A tryptophan on a β-strand offered a broad aromatic surface at the binding site of this target, an ABC transporter ATP-binding protein from Alphaproteobacteria. Its partner was a 63-residue minibinder.

Target sequence: MARTFQNGRLFRDSTVRENLEAGAIGVGLSRRQAYARAVDILDWLELGETADVRADTVPYGIERRVGIARALATHPRWLLLDEPAAGLNDRECEVLMGTLSRMADAFGCGVLIIEHNMRVIMNVCERIHVIDFGRTIAEGTPKEVRENPDVIGAYLGKHRR

Starting binder: MSLKISIAIIIDPKGKISAVIIPERDLSPEFREDKKKGLKEAIKIIKDKEIVEALKVELEYLN

In silico complex, binder last:
Amino acid sequence: MARTFQNGRLFRDSTVRENLEAGAIGVGLSRRQAYARAVDILDWLELGETADVRADTVPYGIERRVGIARALATHPRWLLLDEPAAGLNDRECEVLMGTLSRMADAFGCGVLIIEHNMRVIMNVCERIHVIDFGRTIAEGTPKEVRENPDVIGAYLGKHRR
Amino acid sequence: MSLKISIAIIIDPKGKISAVIIPERDLSPEFREDKKKGLKEAIKIIKDKEIVEALKVELEYLN
Repeated sequence: MARTFQNGRLFRDSTVRENLEAGAIGVGLSRRQAYARAVDILDWLELGETADVRADTVPYGIERRVGIARALATHPRWLLLDEPAAGLNDRECEVLMGTLSRMADAFGCGVLIIEHNMRVIMNVCERIHVIDFGRTIAEGTPKEVRENPDVIGAYLGKHRR
Repeated sequence: MSLKISIAIIIDPKGKISAVIIPERDLSPEFREDKKKGLKEAIKIIKDKEIVEALKVELEYLN
């Protein structure tokens, strides 16, 4: 059974680790198991130094990552993330996508992301589907999509001004 | 006026990354306000079975 809740709310009076423990306890782990899982997830995400910090004191960028970590503590099959790269430059977006890719593999957990920044996907995706006027106009690797005359005509012609 | 797009990025459980690029003008107004309905429209357009299966799994939990 897979589920995800990406509301971004942490229990602000609790520590970062306690927030993850709550998620793990919610799906049936003992307190000892929940602690171990929280530590493992935080170490994997390189958030171990923040584990004992109150959630209301973490920097905004770390708060978002802690929210993802809490969702992982529930053993989801799929995570739904809404604009997780908001406010990041292109390099930061590529780093985030690489982290999410490795996280998906490490935890056996798919990730579905809704975004609006087209540049980063050309560098990180293996396959791209392009829609225009309700129809698939291209499907392939980033190179095949970039070089596709139908894509160039539909998307470049609208951006040449 | 720039073209506004929506991108659905799918990372499968093995870490492979795929994307669906859709101009927002091609989506119903509900897509911009309700991602669940937007995913349903994307499913109707896409023929890649792996991507459709990933989107359907998430739609089941949004219901």

Every structure and every effect on binding described here came from computation rather than experiment.

In the starting model, the binder's first strand made backbone hydrogen bonds with target Val111, Ile113 and Glu115, and its second strand paired with the target stretch from Glu126 to Ile131. Its first helix lay against target Ile131, and its second against target Trp78 and Leu112. Each round introduced two substitutions into the best binder so far, called the baseline.

Round 1 introduced p.Ile5Phe and p.Glu58Tyr, which together were predicted to strengthen binding greatly. On the first strand, binder Phe5 stayed against target Met118 and Tyr155, although a backbone hydrogen bond to His116 disappeared. On the second helix, Tyr58 kept the glutamate's contact with target Leu112 and also reached Ile114. An aromatic ring plausibly suited this nonpolar patch better than a carboxylate, but neither substitution was tested alone. Both entered the baseline.

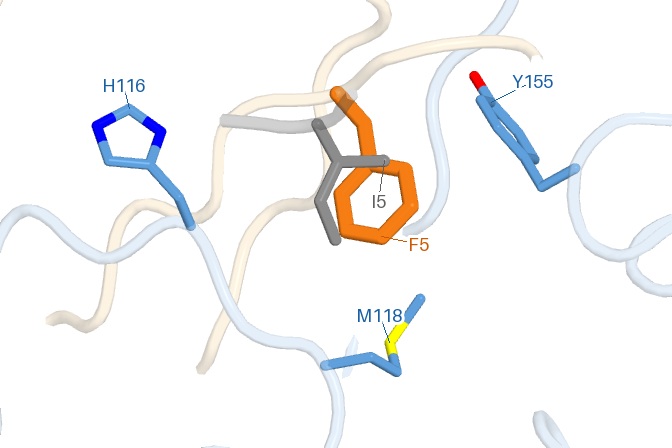
The p.Ile5Phe substitution beside target His116, Met118 and Tyr155, with the old side chain gray, the new one orange and target residues blue. Here and below, any dashes link polar atoms that lie close in one sampled model; the discussion ignores those that don't recur across predictions.

In round 2, p.Lys35Arg and p.Ala54Gly left predicted binding essentially unchanged. Either basic side chain at position 35, in the first helix, only grazed target His116. Glycine removed the methyl group that had rested on target Trp78, suggesting that this small contact was dispensable or its loss was offset. The baseline was retained.

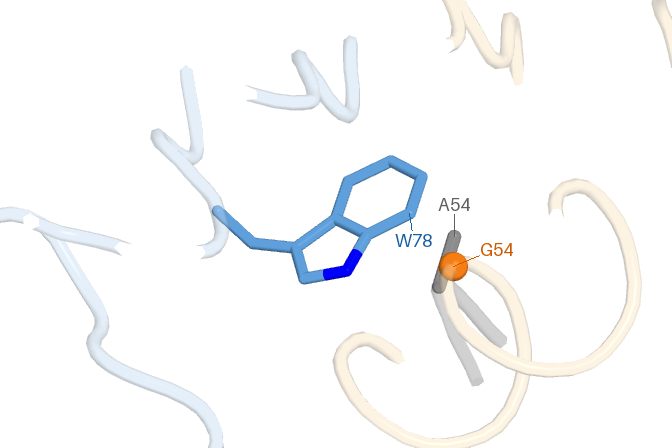
The p.Ala54Gly substitution beside target Trp78.

Round 3 combined p.Glu24Leu with p.Glu41Gly, and the variant was expected to be a stronger binder. Loop position 24 had no lasting target contact before or after. In the first helix, glycine gave up the glutamate's hydrogen bond to the backbone of target Gly134, while nearby binder Ile45 gained contact with target Thr136. The helix may have settled differently, though the contacts did not clearly explain the gain. Both substitutions were carried forward.

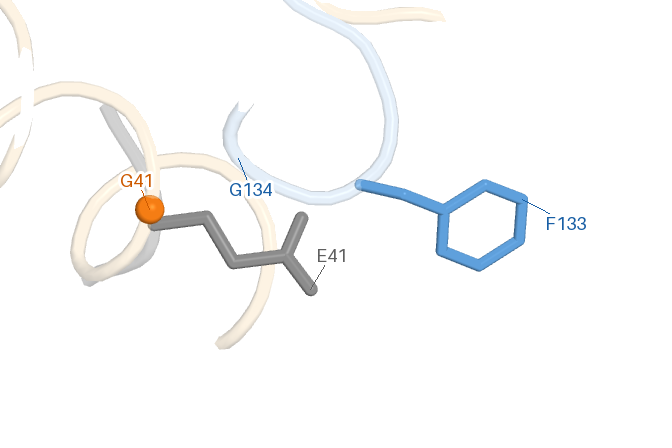
The p.Glu41Gly substitution near target Phe133 and Gly134.

The pair in round 4, p.Ile7Phe and p.Val20Ala, was predicted to weaken binding sharply and was discarded. Binder Phe7 kept the isoleucine's partners, including target Glu115, Met118 and Ile121, and position 20 remained marginal to the interface. Elsewhere, binder Ile11, Pro23 and Ile45 lost contact with target Ile113, Tyr155 and Ile131, respectively. The larger ring may have shifted the strands, or alanine may have supported the second strand less well.

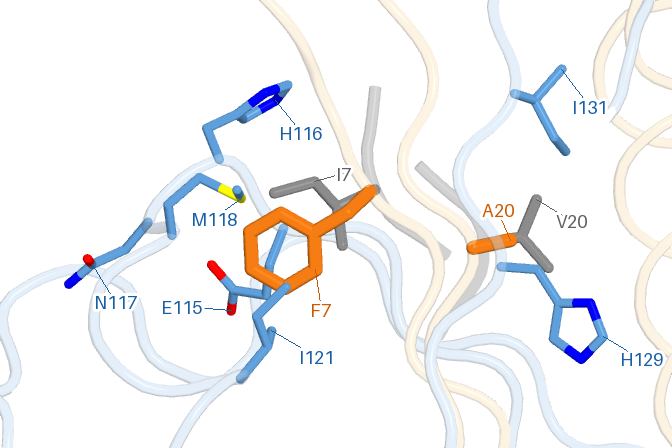
The p.Ile7Phe and p.Val20Ala substitutions with target Glu115, Met118, Ile121, His129 and Ile131.

With p.Ile17Glu and p.Tyr61Val, the round 5 variant was predicted to bind far more weakly. On the second strand, Glu17 preserved backbone pairing with target Glu126 and formed a hydrogen bond to Ser101, but put a charge against Cys125, where shedding water could be costly. In the second helix, Val61 retained only target Leu80, losing the tyrosine's contacts with target Phe5 and Ile114 and its hydrogen bond to Asp82. Neither change was kept.

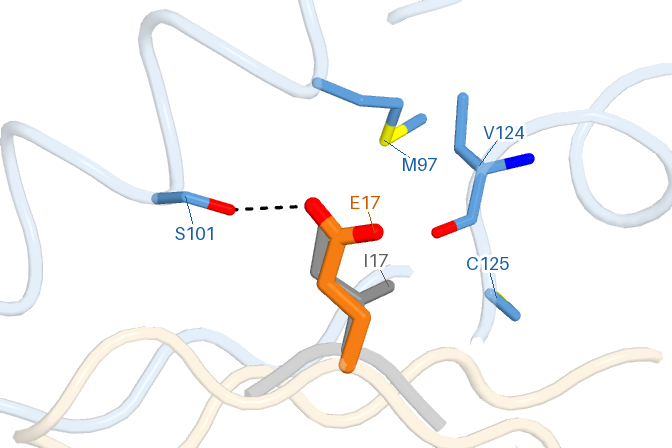
The p.Ile17Glu substitution among target Met97, Ser101, Val124 and Cys125.

Round 6 tested p.Ala19Glu and p.Ile45Glu, which were expected to reduce affinity severely. In the baseline, second-strand Ala19 faced target Ile121, and first-helix Ile45 lay across target Ile131 and Gly134 to Thr136. The variant could not be placed reliably, so its contacts were unknown. Introducing carboxylates at these nonpolar contacts was a likely cause, and the baseline stood.

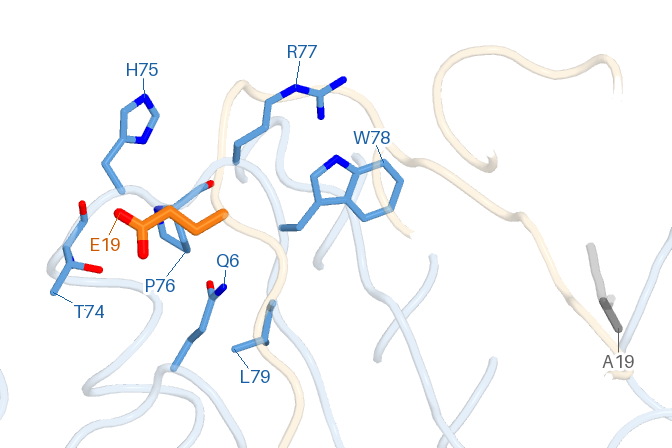
The p.Ala19Glu substitution, with the variant overlaid on the baseline pose and target Gln6 and Thr74 to Leu79 drawn.

In round 7, p.Asp12Met and p.Val20Thr gave what was expected to be a much weaker binder, and it was set aside. No dependable binding arrangement emerged. Binder Asp12 had only skimmed target Ala104 and Gly110, as Val20 had His129 and Ile131, so the old contacts did not account for the loss.

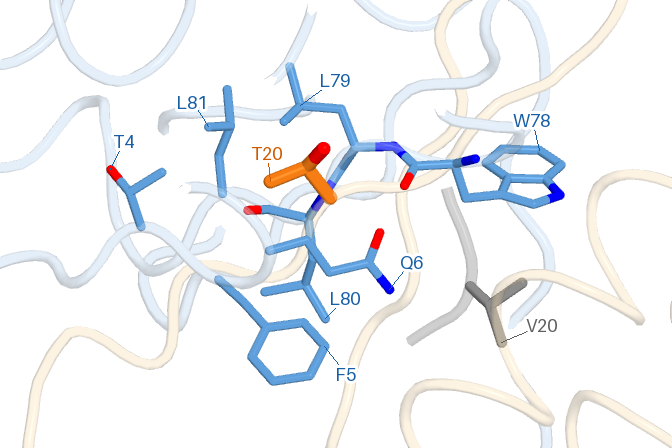
The p.Val20Thr substitution, with the variant overlaid on the baseline pose and target Thr4 to Gln6 and Trp78 to Leu81 drawn.

Round 8 brought p.Ile11Met and p.Val20Ile, a pair predicted to weaken binding greatly. Binder Met11 kept the isoleucine's contacts with target Leu100, Ser101, Val111 and Ile113 and added Met97, while Ile20 settled against target His129. However, target Ser101 lost both its hydrogen bond to the backbone of binder Gly15 and its contact with binder Ile17. The longer methionine may have displaced the turn between the strands. Despite its new contacts, the variant was dropped.

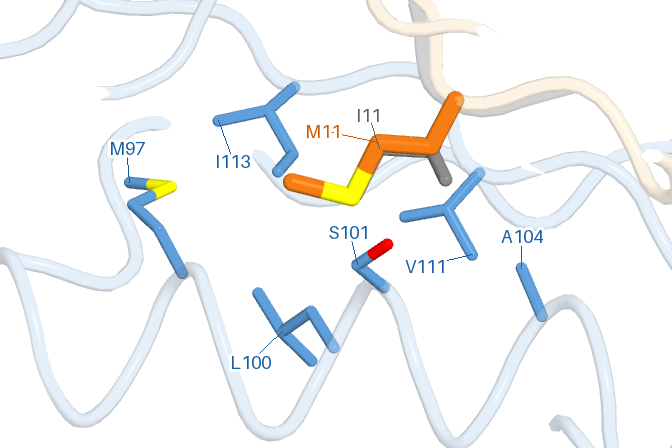
The p.Ile11Met substitution among target Met97, Leu100, Ser101, Val111 and Ile113.

For round 9, p.Lys14Pro and p.Ile17Gly were expected to reduce affinity drastically, and the baseline remained. The binder's placement became uncertain. Loop residue Lys14 had merely brushed target Asp105, whereas Ile17 had nestled against target Ser101 and Cys125. Glycine removed that side chain and probably loosened the strand, although proline could also have distorted the turn.

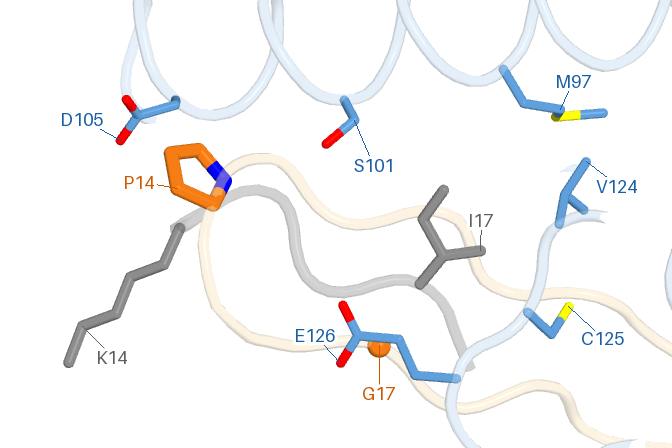
The p.Ile17Gly and p.Lys14Pro substitutions overlaid on the baseline pose, near target Ser101, Asp105, Cys125 and Glu126.

The round 10 variant, carrying p.Lys16Val and p.Glu50Gln, was predicted to bind about as tightly as the baseline. Position 16 stayed at the fringe of the interface near target Glu126. In the second helix, Gln50 replaced a salt bridge to target Arg77 with a hydrogen bond, suggesting that a neutral polar partner could serve there. The variant was not adopted.

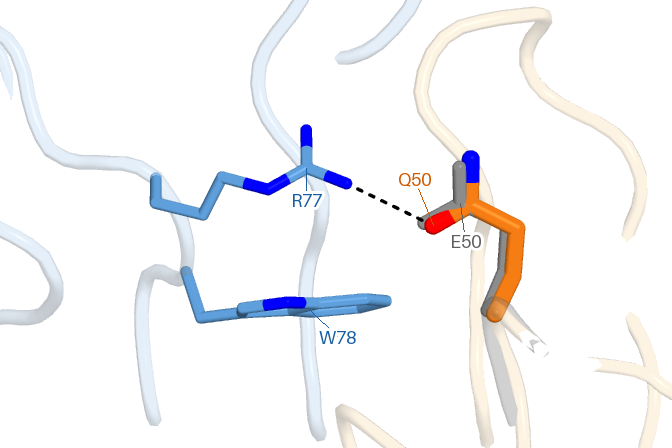
The p.Glu50Gln substitution beside target Arg77 and Trp78.

Round 11 paired p.Ile11Ser with p.Ala19Met, and binding was predicted to weaken substantially. The model gave no trustworthy complex from which to read new contacts. Serine was probably too small and polar to replace Ile11 among target Leu100, Val111 and Ile113, while methionine may have crowded target Ile121, where alanine had fitted. Both were rejected.

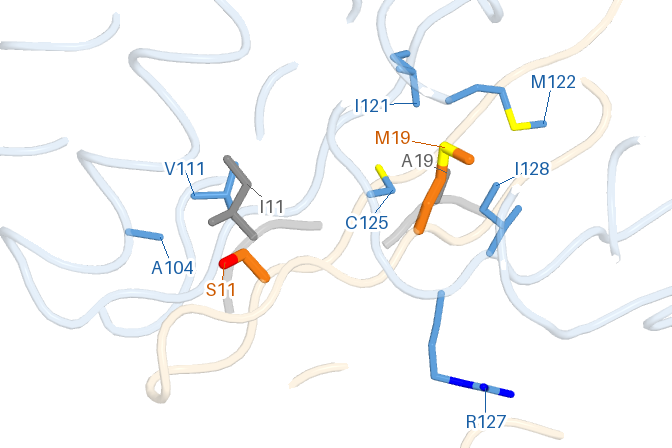
The p.Ala19Met and p.Ile11Ser substitutions with target Ala104, Val111, Ile121, Cys125 and Ile128.

In round 12, p.Leu3Ala and p.Tyr61Lys were expected to reduce affinity and were not retained. Shortening the binder's loop residue Leu3 removed its contact with target Tyr155. Lys61, like the earlier valine, touched only target Leu80 and made no salt bridge with Asp82. Both ends of the binder thus lost packing, and their contributions could not be separated.

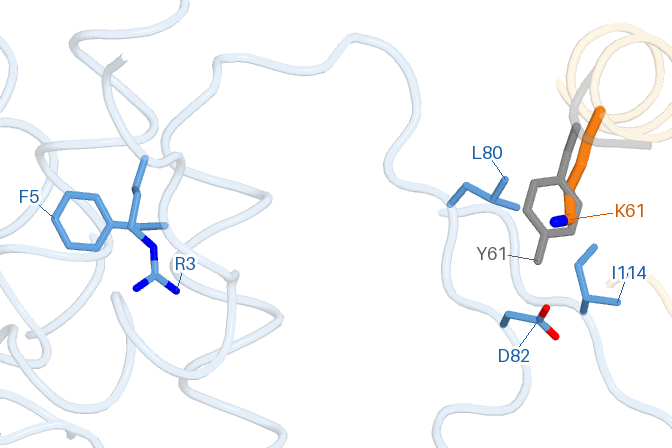
The p.Tyr61Lys substitution near target Arg3, Phe5, Leu80, Asp82 and Ile114.

Round 13 applied p.Pro13Phe and p.Ile17Gly, yielding a variant predicted to bind much more weakly. Binder Pro13 had rested on the target loop at Gly108 and Gly110, but the variant had no reliable position on the target. Both variants containing Gly17 behaved this way, which implicated the loss of Ile17 without isolating it. The baseline was unchanged.

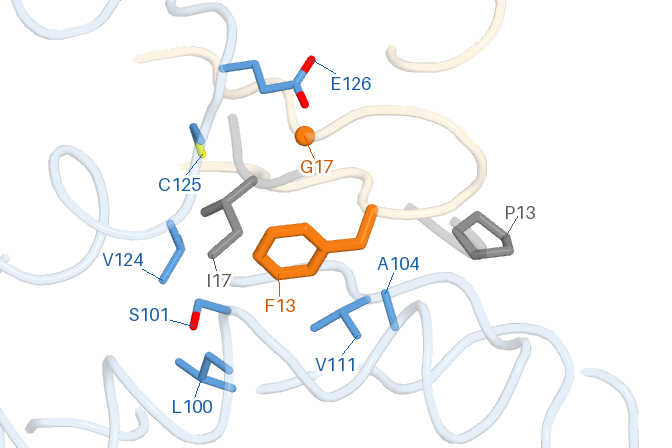
The p.Ile17Gly and p.Pro13Phe substitutions overlaid on the baseline pose, with target Ser101, Ala104, Val111 and Cys125.

In round 14, p.Ile7Phe and the reversion p.Gly41Glu were predicted to weaken binding. Binder Phe7 kept its packing partners but this time lost the backbone hydrogen bond with target Glu115. Glu41 recovered its hydrogen bond to target Gly134, while binder Ile45 lost target Thr136, mirroring round 3. As in round 4, binder Pro23 parted from target Tyr155, hinting that a ring at position 7 disturbed neighboring packing. Neither substitution was kept.

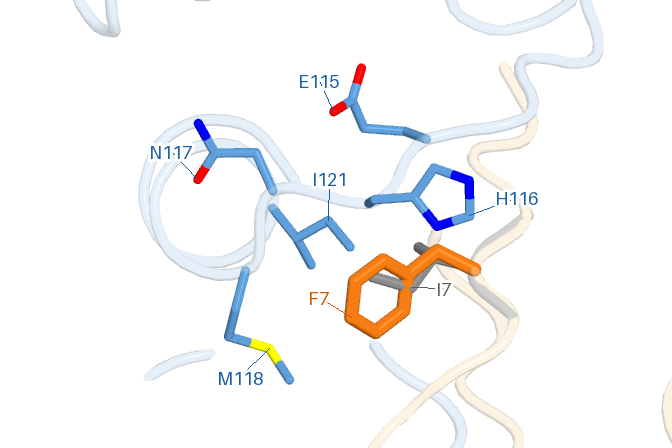
The p.Ile7Phe substitution against target Glu115 to Met118 and Ile121.

The round 15 design, with p.Leu3Phe and p.Ala54Arg, was expected to be a far weaker binder and was discarded. Phenylalanine at position 3 lost the leucine's contact with target Tyr155 and found no stable replacement. Binder Arg54 still lay on target Trp78, but first-helix Ala42 and Ile45 lost target Ile131 and Thr136, respectively. Added bulk at either substituted position may have altered how the binder sat.

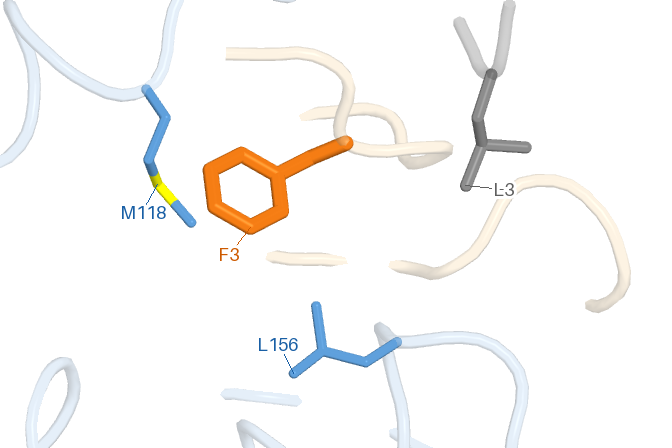
The p.Leu3Phe substitution near target Met118 and Leu156, with the old binder overlaid on the new pose.

Round 16 introduced p.Phe5Asp and p.Ile11Thr, which were expected to reduce affinity greatly. The resulting complex was too uncertain to interpret. Aspartate replaced the ring that had covered target Met118, and threonine preserved the branching of Ile11 but brought a hydroxyl to a largely nonpolar site. Loss of hydrophobic surface along the first strand was a reasonable explanation, and the baseline held.

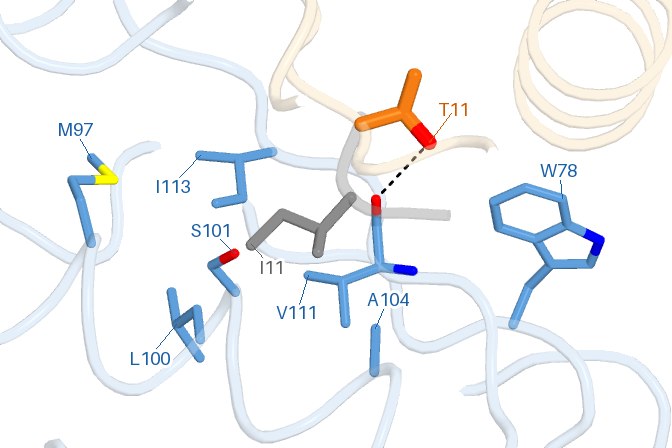
The p.Ile11Thr substitution with target Met97, Leu100, Ser101, Val111 and Ile113.

In round 17, p.Pro13Thr and p.Tyr61Thr made no appreciable difference to predicted affinity and were not adopted. Binder Thr13 stayed on the target loop, touching Gly108 and Cys109. Thr61 gave up the tyrosine's packing and its hydrogen bond to target Asp82. Unless Thr13 compensated, Tyr61 mattered less than its contacts suggested, so the losses in rounds 5 and 12 may have owed more to positions 17 and 3.

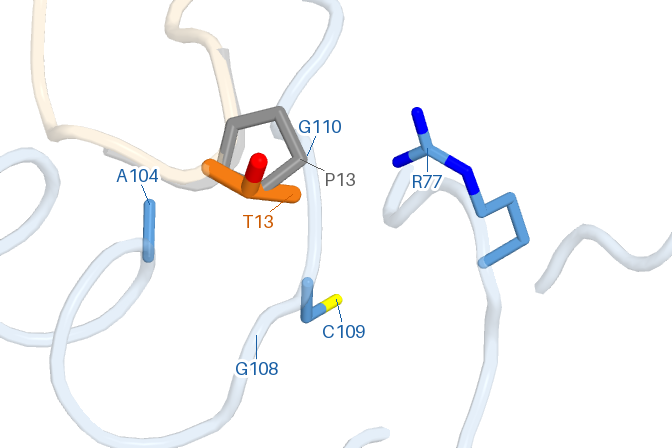
The p.Pro13Thr substitution near target Ala104, Gly108, Cys109 and Gly110.

The best design overall was the baseline established in round 3. It carried p.Ile5Phe, p.Glu24Leu, p.Glu41Gly and p.Glu58Tyr, had a confidently modelled interface, and was predicted to bind far more tightly than the starting binder.

Final binder: MSLKFSIAIIIDPKGKISAVIIPLRDLSPEFREDKKKGLKGAIKIIKDKEIVEALKVYLEYLN

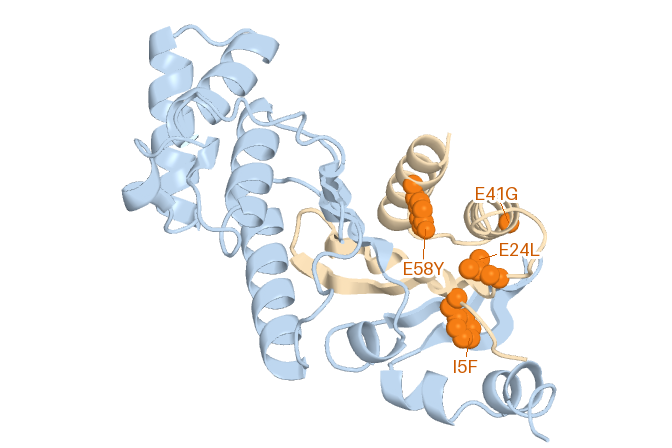
The final complex, with the target pale blue, the binder pale orange and side chains that differ from the start as orange spheres.

For this target, the predictions favored a binder whose two strands paired with the target's backbone and carried closely fitted nonpolar side chains. Isoleucine suited binder position 7 against target Met118 and Ile121, position 11 against Leu100, Val111 and Ile113, and position 17 against Ser101 and Cys125, with a small alanine at 19. Binder Ile9 and Ile21 completed this surface but were never varied. Around it, the favored design placed Leu3 on target Tyr155, binder Phe5 on target Met118, Ile45 on target Ile131, and Tyr58 on target Leu112 and Ile114. It had small residues at 41 and 54, beside target Gly134 and Trp78, while binder positions 13, 16, 35, 50 and 61 each tolerated at least one alternative.

Because substitutions came in pairs, these preferences remained inferences. The predictions disfavored variants with acidic residues at binder positions 5, 17, 19 or 45, polar or longer side chains at 11, glycine at 17, added bulk at 7, 19 or 54, and any tested replacement of Leu3 or Val20.